# Design review: a minibinder against a Bacteroidota anti-sigma factor antagonist

Target, an anti-sigma factor antagonist from Bacteroidota: MEFSYQMEVKDNIIIVSLQGELIEKFQAQALLEELEIRLQESNRIILTLQDLKYLNSSGLNVLINILTRFRTAGGEAVVCCLSKKVNELFLITKLNSVFTVLKDLDESDAYFKSTKEKPTNN

Starting binder: NDETEKKIAELRRIILEIIRRKLRERRRKKSSSGSSSSSYDEYLRELMEIFDEIAEELNEVFDKFWEELEKLEKKKKKKKK

The predicted pose of the binder on its target:
């Protein structure tokens, strides 16, 4: 029952890749603590799930917690690289209508760059 | 496999019914209290609470759902060859 993550910040976007099985909230404690620090620099996050082998209700709560933190900070969370199994879980819980779900990192980066490049006309 | 697909459909229905039942219960309470909030944030909060409240029951069904999806993926890989 292993869970790990890698995190980097690039162009003011936080990029997190998840690996393994996320089935208990305590597995994500280090991730959430590091995200709290990074949230001071950026309120935009991409979660890549291609190596996430298993996810249950506790794991879904972790993903929702991350989305909520970033939305509260005035930002946004995007998920990408969902396996067929993870995608089915998102569909049945309707998280695909709440998260911005994209194909891969390239599309996710382009998504954020298009919103950041828009002129702010006040 | 027809049996695997039937099990997946049954498990999907069960998961949906569990979630919808709890969402209906919570909406009735809110109607009587009169409180409300934004649609997406409220839905996310309700899902987190439901997932915590009925985690044992829901995760048993999720485990079976994952198992049947795995069987279907292996079947598709064999067909592709």
């Amino acid at each position: 029952m292993e869970f790990s993550y890698q995190m980097e910040v690039k162009d003011n976007i936080i990029i997190v890749s998840l690996q393994g099985e996320l089935i208990e909230k305590f597995q994500a404690q280090a991730l959430l603590e590091e995200l709290e620090i990074r949230l001071q620099e950026s309120n935009r996050i991409i979660l890549t799930l291609q190596d996430l082998k298993y996810l249950n209700s506790s794991g879904l709560n972790v993903l929702i917690n991350i989305l909520t933190r970033f939305r509260t900070a005035g930002g946004e969370a995007v998920v990408c690289c969902l396996s067929k199994k993870v995608n089915e879980l998102f569909l049945i819980t309707k998280l695909n209508s709440v998260f911005t779900v994209l194909k891969d990192l390239d599309e996710s980066d382009a998504y954020f760059k298009s919103t950041k490049e828009k002129p702010t006309n006040n | 496999n027809d049996e695997t697909e039937k099990k997946i459909a049954e498990l999907r229905r069960i998961i949906l019914e569990i979630i919808r039942r709890k969402l209906r219960e919570r909406r009735r309470k809110k109607s009587s209290s009169g409180s409300s909030s934004s649609s997406y944030d409220e839905y996310l909060r309700e899902l987190m609470e439901i997932f915590d409240e009925i985690a044992e029951e829901l995760n048993e069904v999720f485990d079976k759902f994952w198992e049947e999806l795995e069987k279907l993926e292996k079947k598709k890989k064999k067909k592709k060859k």

All structures and outcomes here are computed, and none is measured by experiment.

## Helix 2 and its ends

With Leu44Phe + Glu73Asp, the binder's predicted association with the target deteriorates. Leu44 rests against target Ile64, Leu67 and Val98; the bulkier phenylalanine keeps Val98 but otherwise shifts to Thr68 and Arg71. The shorter Asp73 loses the salt bridge to target Lys85, and binder Asp41 loses its own to target Arg71. The starting design remains the template, the best design so far, on which the next trial builds.

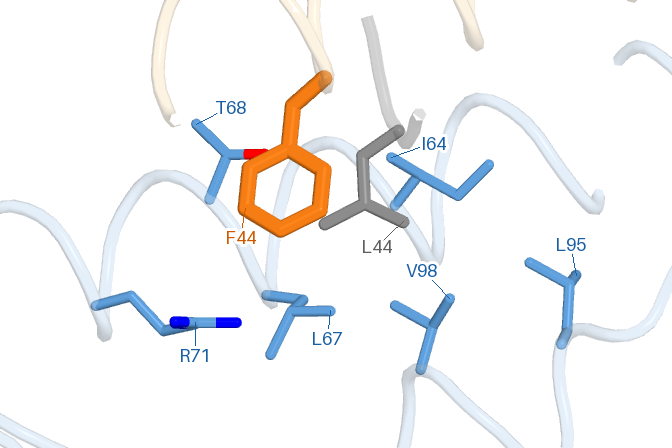
Leu44Phe, with the old side chain in gray, the new in orange, and target residues including Ile64, Leu67 and Val98 in blue. Throughout, dashed lines are the polar contacts of just the one model drawn; the text follows the consensus of the predictions, so the two can differ.

Phe51Asn + Glu73Gln yields a binder expected to grip the target far less firmly than the template. The variant cannot be placed reliably, so its contacts are unknown. A small amide probably cannot replace a ring lying across target Leu60, Asn61 and Ile64, and glutamine lacks the charge that pairs with target Lys85.

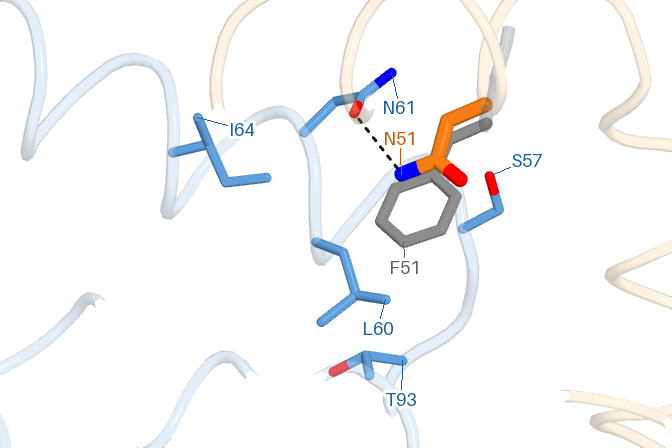
Phe51Asn beside target Leu60, Asn61 and Ile64.

Introduce Leu47Ser + Phe62Gln and the result is a steep decline in predicted binding, with no dependable model of the complex. Leu47 only grazes the target, whereas Phe62 covers target Asn56, Ser57, Leu60 and Leu89. Losing the ring is the likelier cause, although both replacements remove hydrophobic surface.

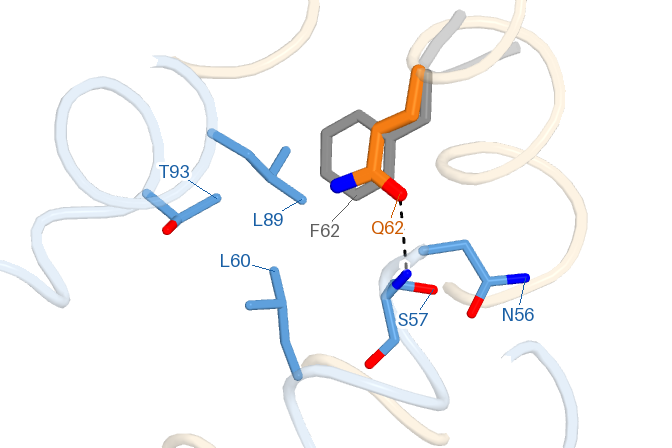
Phe62Gln beside target Asn56, Leu60 and Leu89.

With Tyr43Lys + Lys76Tyr, the modelled association deteriorates sharply, and the binder's position becomes uncertain. Tyr43 hydrogen-bonds to the backbone of target Thr93 and lies against Lys94 and Val98. A lysine here may be repelled by target Lys94, outweighing any relief from removing binder Lys76 near target Lys84.

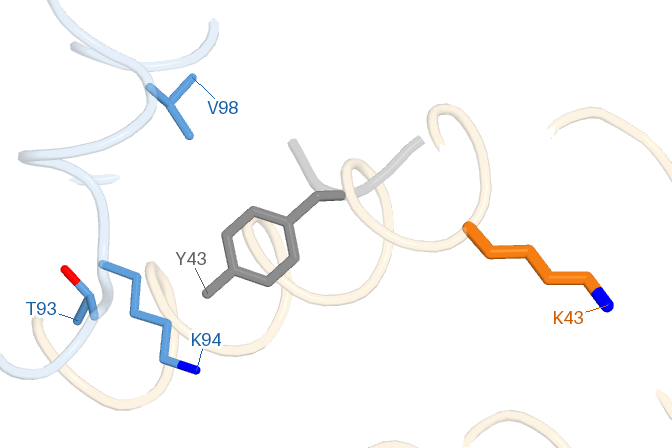
Tyr43Lys, overlaid on the template's pose, near target Thr93, Lys94 and Val98.

## Helix 1 and the neighbouring aromatic face

Ile15Gln + Glu73Ala yields a binder with a much weaker predicted grip and no trustworthy placement. Ile15 makes a hydrophobic contact with target Ile92, which polar glutamine probably suits poorly, while alanine cannot form Glu73's salt bridge to target Lys85.

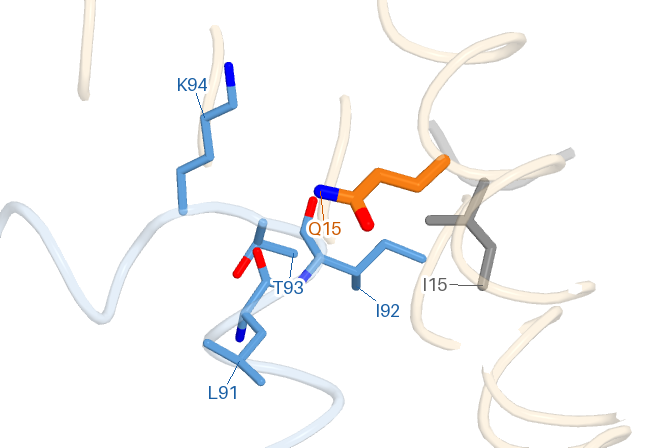
Ile15Gln, overlaid on the template's pose, near target Ile92 and Thr93.

Introduce Tyr43His + Trp66Ile and computed binding falls a long way, leaving no clear bound arrangement. Trp66 spans target Lys53, Tyr54, Leu55, Lys85, Val86 and Leu89, and hydrogen-bonds to the Leu55 backbone. Isoleucine has neither that breadth nor a side-chain donor, and histidine may fall short of the target Thr93 backbone that Tyr43 reaches.

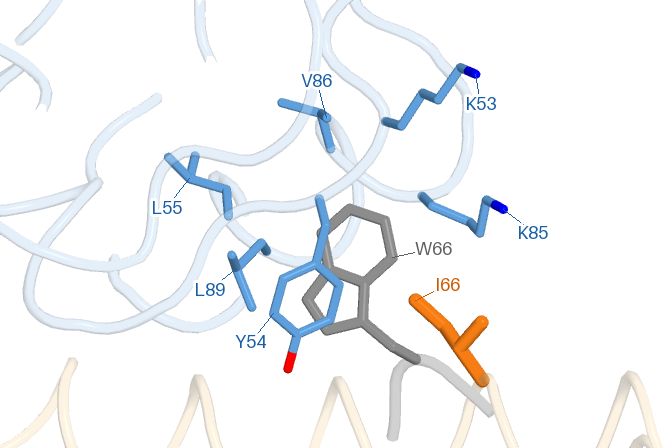
Trp66Ile, overlaid on the template's pose, near target Tyr54, Leu55 and Leu89.

With Tyr40Leu + Met48Tyr, the predicted association improves. Leu40 settles against target Arg71 and Val98, which Tyr40 merely brushes. Tyr48 keeps methionine's contacts with target Asn61 and Ile64, gives up Asn65, and adds a hydrogen bond to Lys25. Either the closer packing or the new bond could explain the gain, and both replacements enter the template.

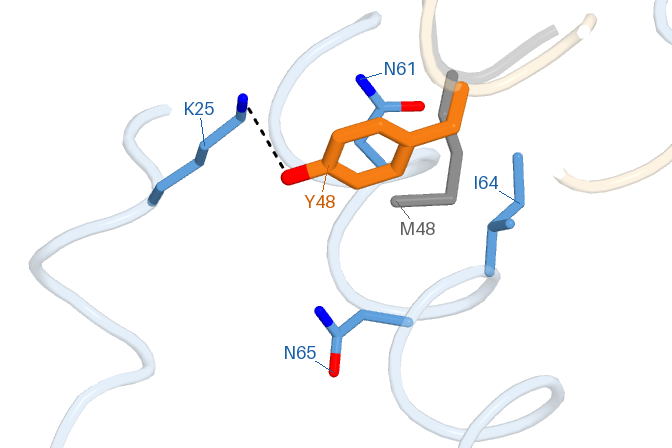
Met48Tyr beside target Lys25, Asn61 and Ile64.

Arg12Leu + Leu44Ala yields a binder predicted to hold less firmly than the new template. Leu12 still meets target Ile92 but forfeits the salt bridge to Glu88, and Ala44 hardly reaches target Ile64, Leu67 and Val98. Together with the phenylalanine trial, this suggests that leucine's size suits position 44, though neither trial isolates it.

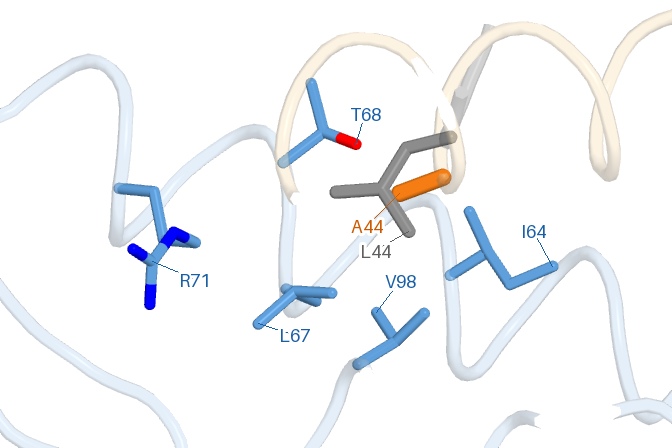
Leu44Ala beside target Ile64, Leu67 and Val98.

Introduce Ile15Val + Phe51Ser and predicted binding drops heavily, with no reliable structure to inspect. Valine trims the side chain facing target Ile92. Serine, the more drastic change, presumably leaves target Leu60 and Ile64 poorly covered.

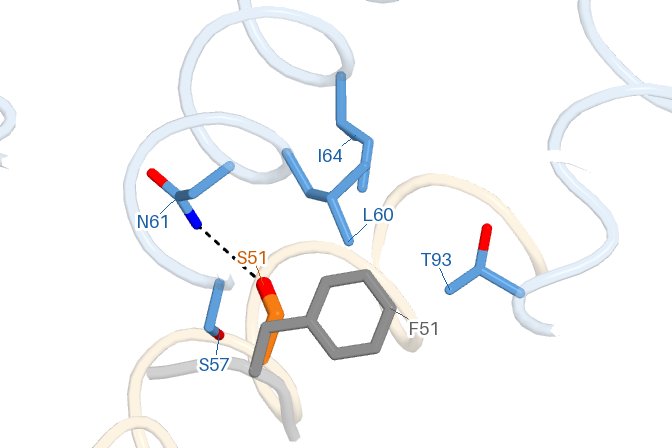
Phe51Ser beside target Leu60, Ile64 and Thr93.

## Polar contacts around target Ser57

With Arg20Gln + Asn59Arg + Glu73Asp, the computed association deteriorates greatly. Asn59 hydrogen-bonds to both the side chain and the backbone of target Ser57; arginine, perhaps too long for the spot, finds no lasting contact. Asp73 loses the salt bridge to target Lys85, and removing Arg20's positive charge near target Lys94 does not compensate.

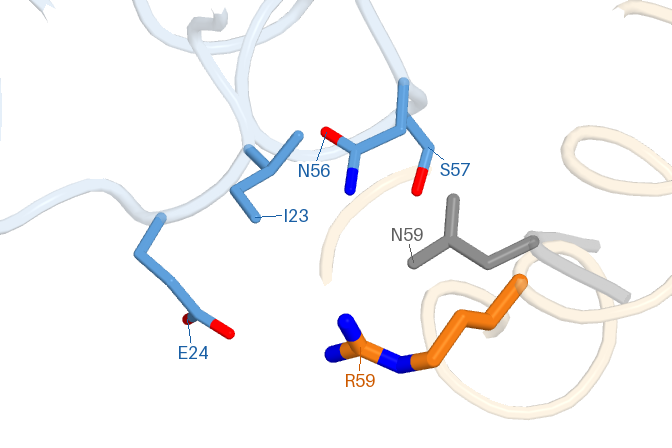
Asn59Arg near target Glu24, Asn56 and Ser57.

Asn59Asp + Asp63Val yields a binder expected to grip more firmly. Aspartate preserves asparagine's size and its bonds to target Ser57, and adds a hydrogen bond to target Asn56. Val63 gives up a hydrogen bond to target Tyr54. The contacts point to a short acceptor at position 59, but the effects are not separated, and both replacements are carried forward.

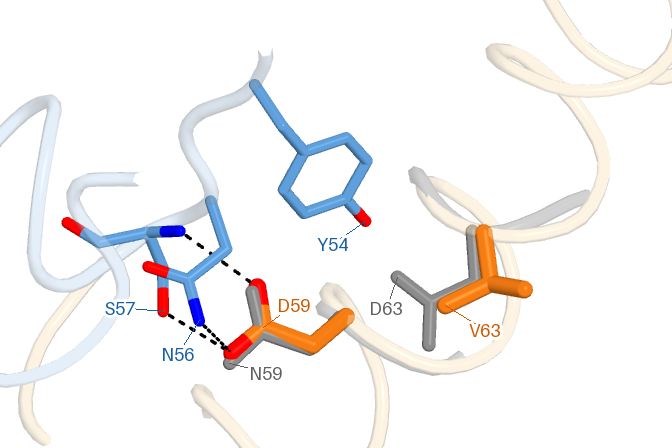
Asn59Asp + Asp63Val beside target Tyr54, Asn56 and Ser57.

## Target Glu88, Ile92 and the central surface

Introduce Ile15Ser + Glu73Asp and there is no real shift in predicted binding, so the template stays. Serine keeps contact with target Ile92 and hydrogen-bonds to its backbone, possibly offsetting the lost hydrophobic bulk. Asp73 retains the salt bridge to target Lys85 this time, so it need not be the cause of the earlier losses.

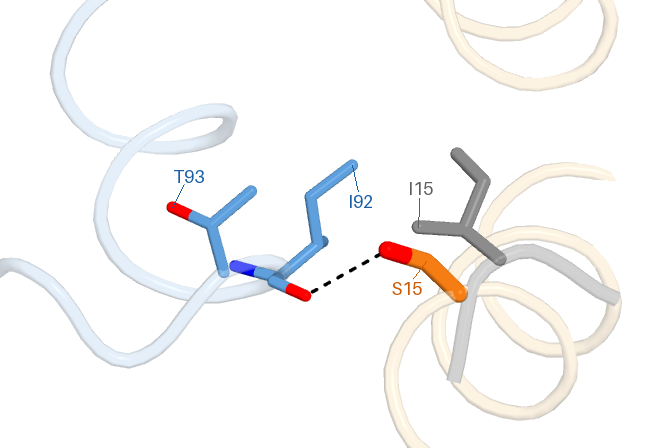
Ile15Ser beside target Ile92 and Thr93.

With Tyr48Leu + Phe65Tyr + Leu69Arg, the modelled association seems to hold. Leu48 trades the hydrogen bond to target Lys25 for contact with Asn65 and Thr68. Target Glu88 gains a hydrogen bond from Tyr65 and a salt bridge from Arg69, but loses its bridge to binder Arg12. These exchanges may cancel, and the template is unchanged.

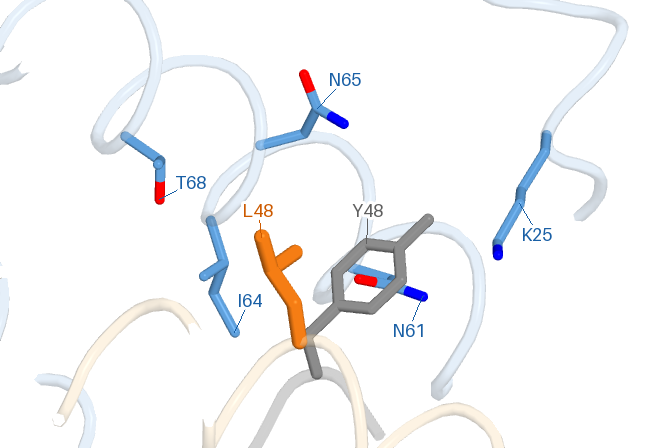
Tyr48Leu beside target Lys25, Asn65 and Thr68.

Tyr48Asn + Phe65Asn + Trp66Met yields a binder predicted to grip far less firmly, without a credible docked position. Rings disappear from beside target Ile64, from Glu88 and Leu89, and from the patch around Leu55. The smaller side chains probably cannot cover so much surface.

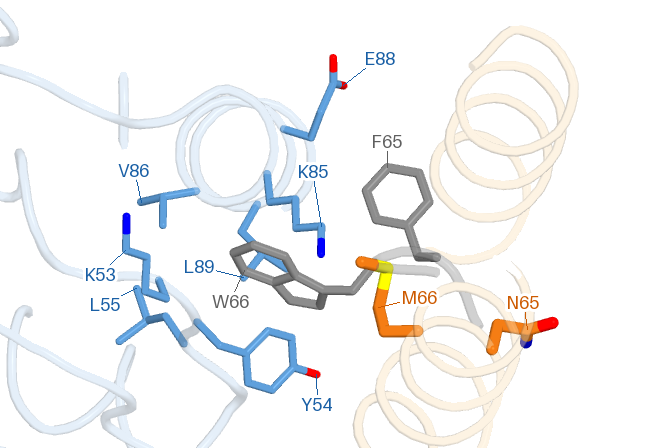
Trp66Met + Phe65Asn near target Leu55, Glu88 and Leu89.

Introduce Phe51Leu + Leu69Phe and computed binding declines. Phe69 meets target Lys85 and Glu88 just as leucine does, but Leu51 no longer reaches target Ile64 or Thr93. This suggests that position 51 needs the ring's reach as well as its hydrophobicity.

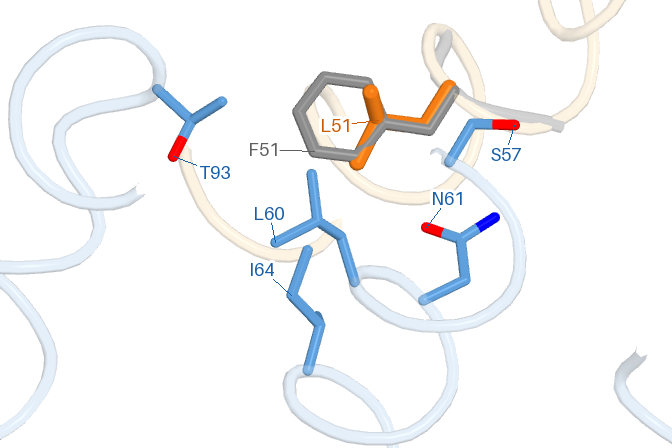
Phe51Leu beside target Leu60, Ile64 and Thr93.

With Arg12Lys + Leu16Arg + Arg21Glu, the predicted association improves, and all three join the template. Lys12 keeps the salt bridge to target Glu88, positions 12 and 16 still lean on target Ile92, and position 21 has no stable target contact before or after. The contacts do not explain this gain.

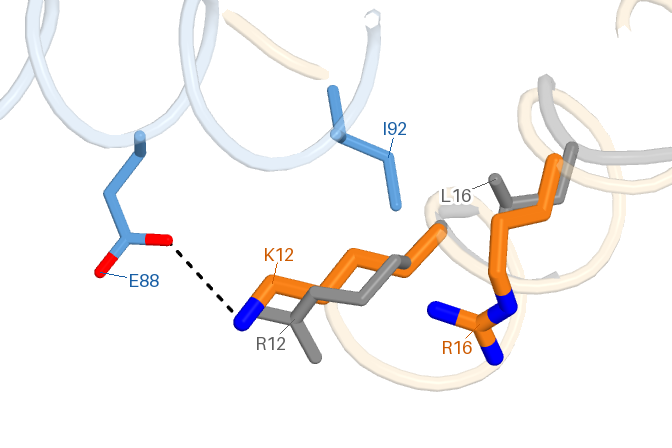
Arg12Lys + Leu16Arg beside target Glu88 and Ile92.

## The binder's periphery and the helix 2 face

Ser32Ile + Ala55Gly yields a binder expected to grip about as firmly as the template, and neither replacement is kept. Position 32 makes no lasting contact with either side chain, and both alanine and glycine at 55 only skim target Ser57, so little seems to be at stake.

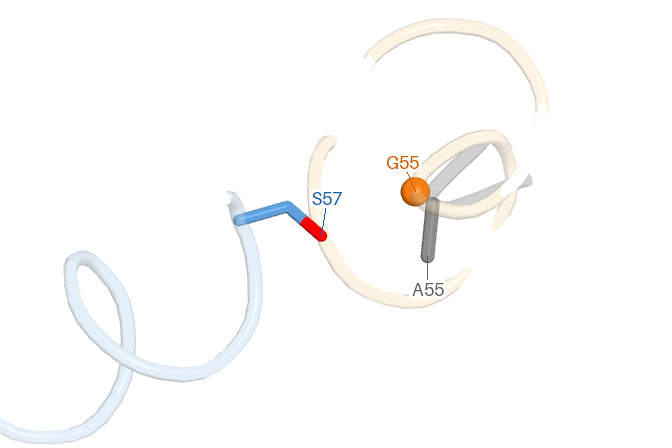
Ala55Gly beside target Ser57.

Introduce Leu11Asn + Leu47Tyr + Leu69Lys and predicted binding declines severely. Tyr47 gains packing against target Ile64 and Leu95 and a bond to the Thr93 backbone, while Lys69 swaps packing for a salt bridge to target Glu88. However, binder Leu44, Tyr48 and Phe51 lose contacts with target Ile64, Lys25 and Asn61, respectively. The tyrosine may crowd its neighbours, or Asn11, which does not engage the target, may unsettle the fold.

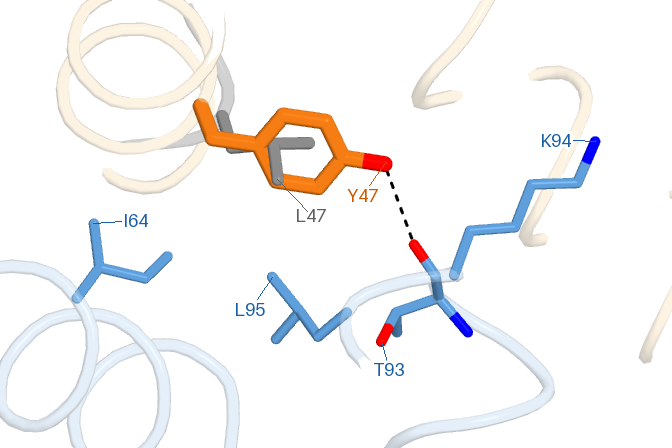
Leu47Tyr beside target Ile64, Thr93 and Leu95.

With Lys22Gly + Trp66Phe, the computed association deteriorates. Phe66 keeps target Tyr54, Lys85 and Leu89 but loses Lys53, Val86 and Leu55, including the backbone hydrogen bond. Binder Glu73 also loses its salt bridge. A smaller ring appears insufficient, although glycine at the noncontacting position 22 could also weaken helix 1.

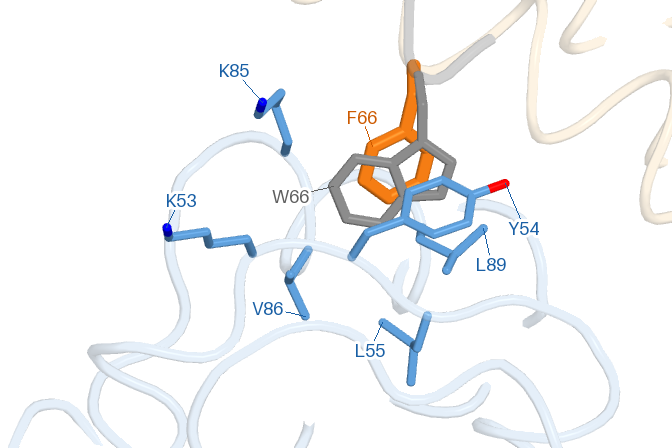
Trp66Phe beside target Tyr54, Leu55, Lys85 and Leu89.

## The whole interface

The best design carries Arg12Lys + Leu16Arg + Arg21Glu + Tyr40Leu + Met48Tyr + Asn59Asp + Asp63Val. It is predicted to bind far better than the starting binder, and its interface is modelled with confidence.

Final binder: NDETEKKIAELKRIIREIIREKLRERRRKKSSSGSSSSSLDEYLRELYEIFDEIAEELDEVFVKFWEELEKLEKKKKKKKK

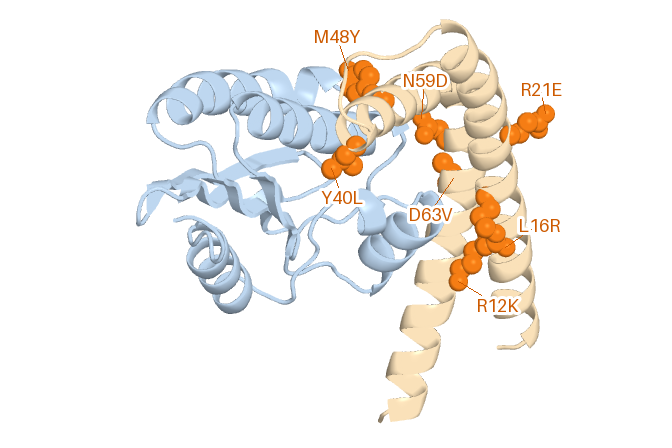
The final complex, with the target in pale blue, the binder in pale orange, and side chains that differ from the start as orange spheres.

The predictions favor an aromatic face on binder helix 2: Phe51 over target Leu60 and Ile64, Phe62 against target Leu60 and Leu89, and Trp66 bonded to the target Leu55 backbone. Around it, they favor leucine at 40 and 44, tyrosine at 43, tyrosine or possibly leucine at 48, and a short acceptor such as Asp59 facing target Ser57. Helix 1 covers target Ile92, while binder Lys12, Asp41, Asp52 and the Glu70/Glu73 pair offer opposite charges to target Glu88, Arg71, Lys25 and Lys85, respectively.

Because every trial combines replacements, these preferences are inferences. The predictions argue against shrinking the central rings or making those positions polar, against arginine at 59, and against added bulk at 44 or 47 that gains new contacts at the expense of established ones.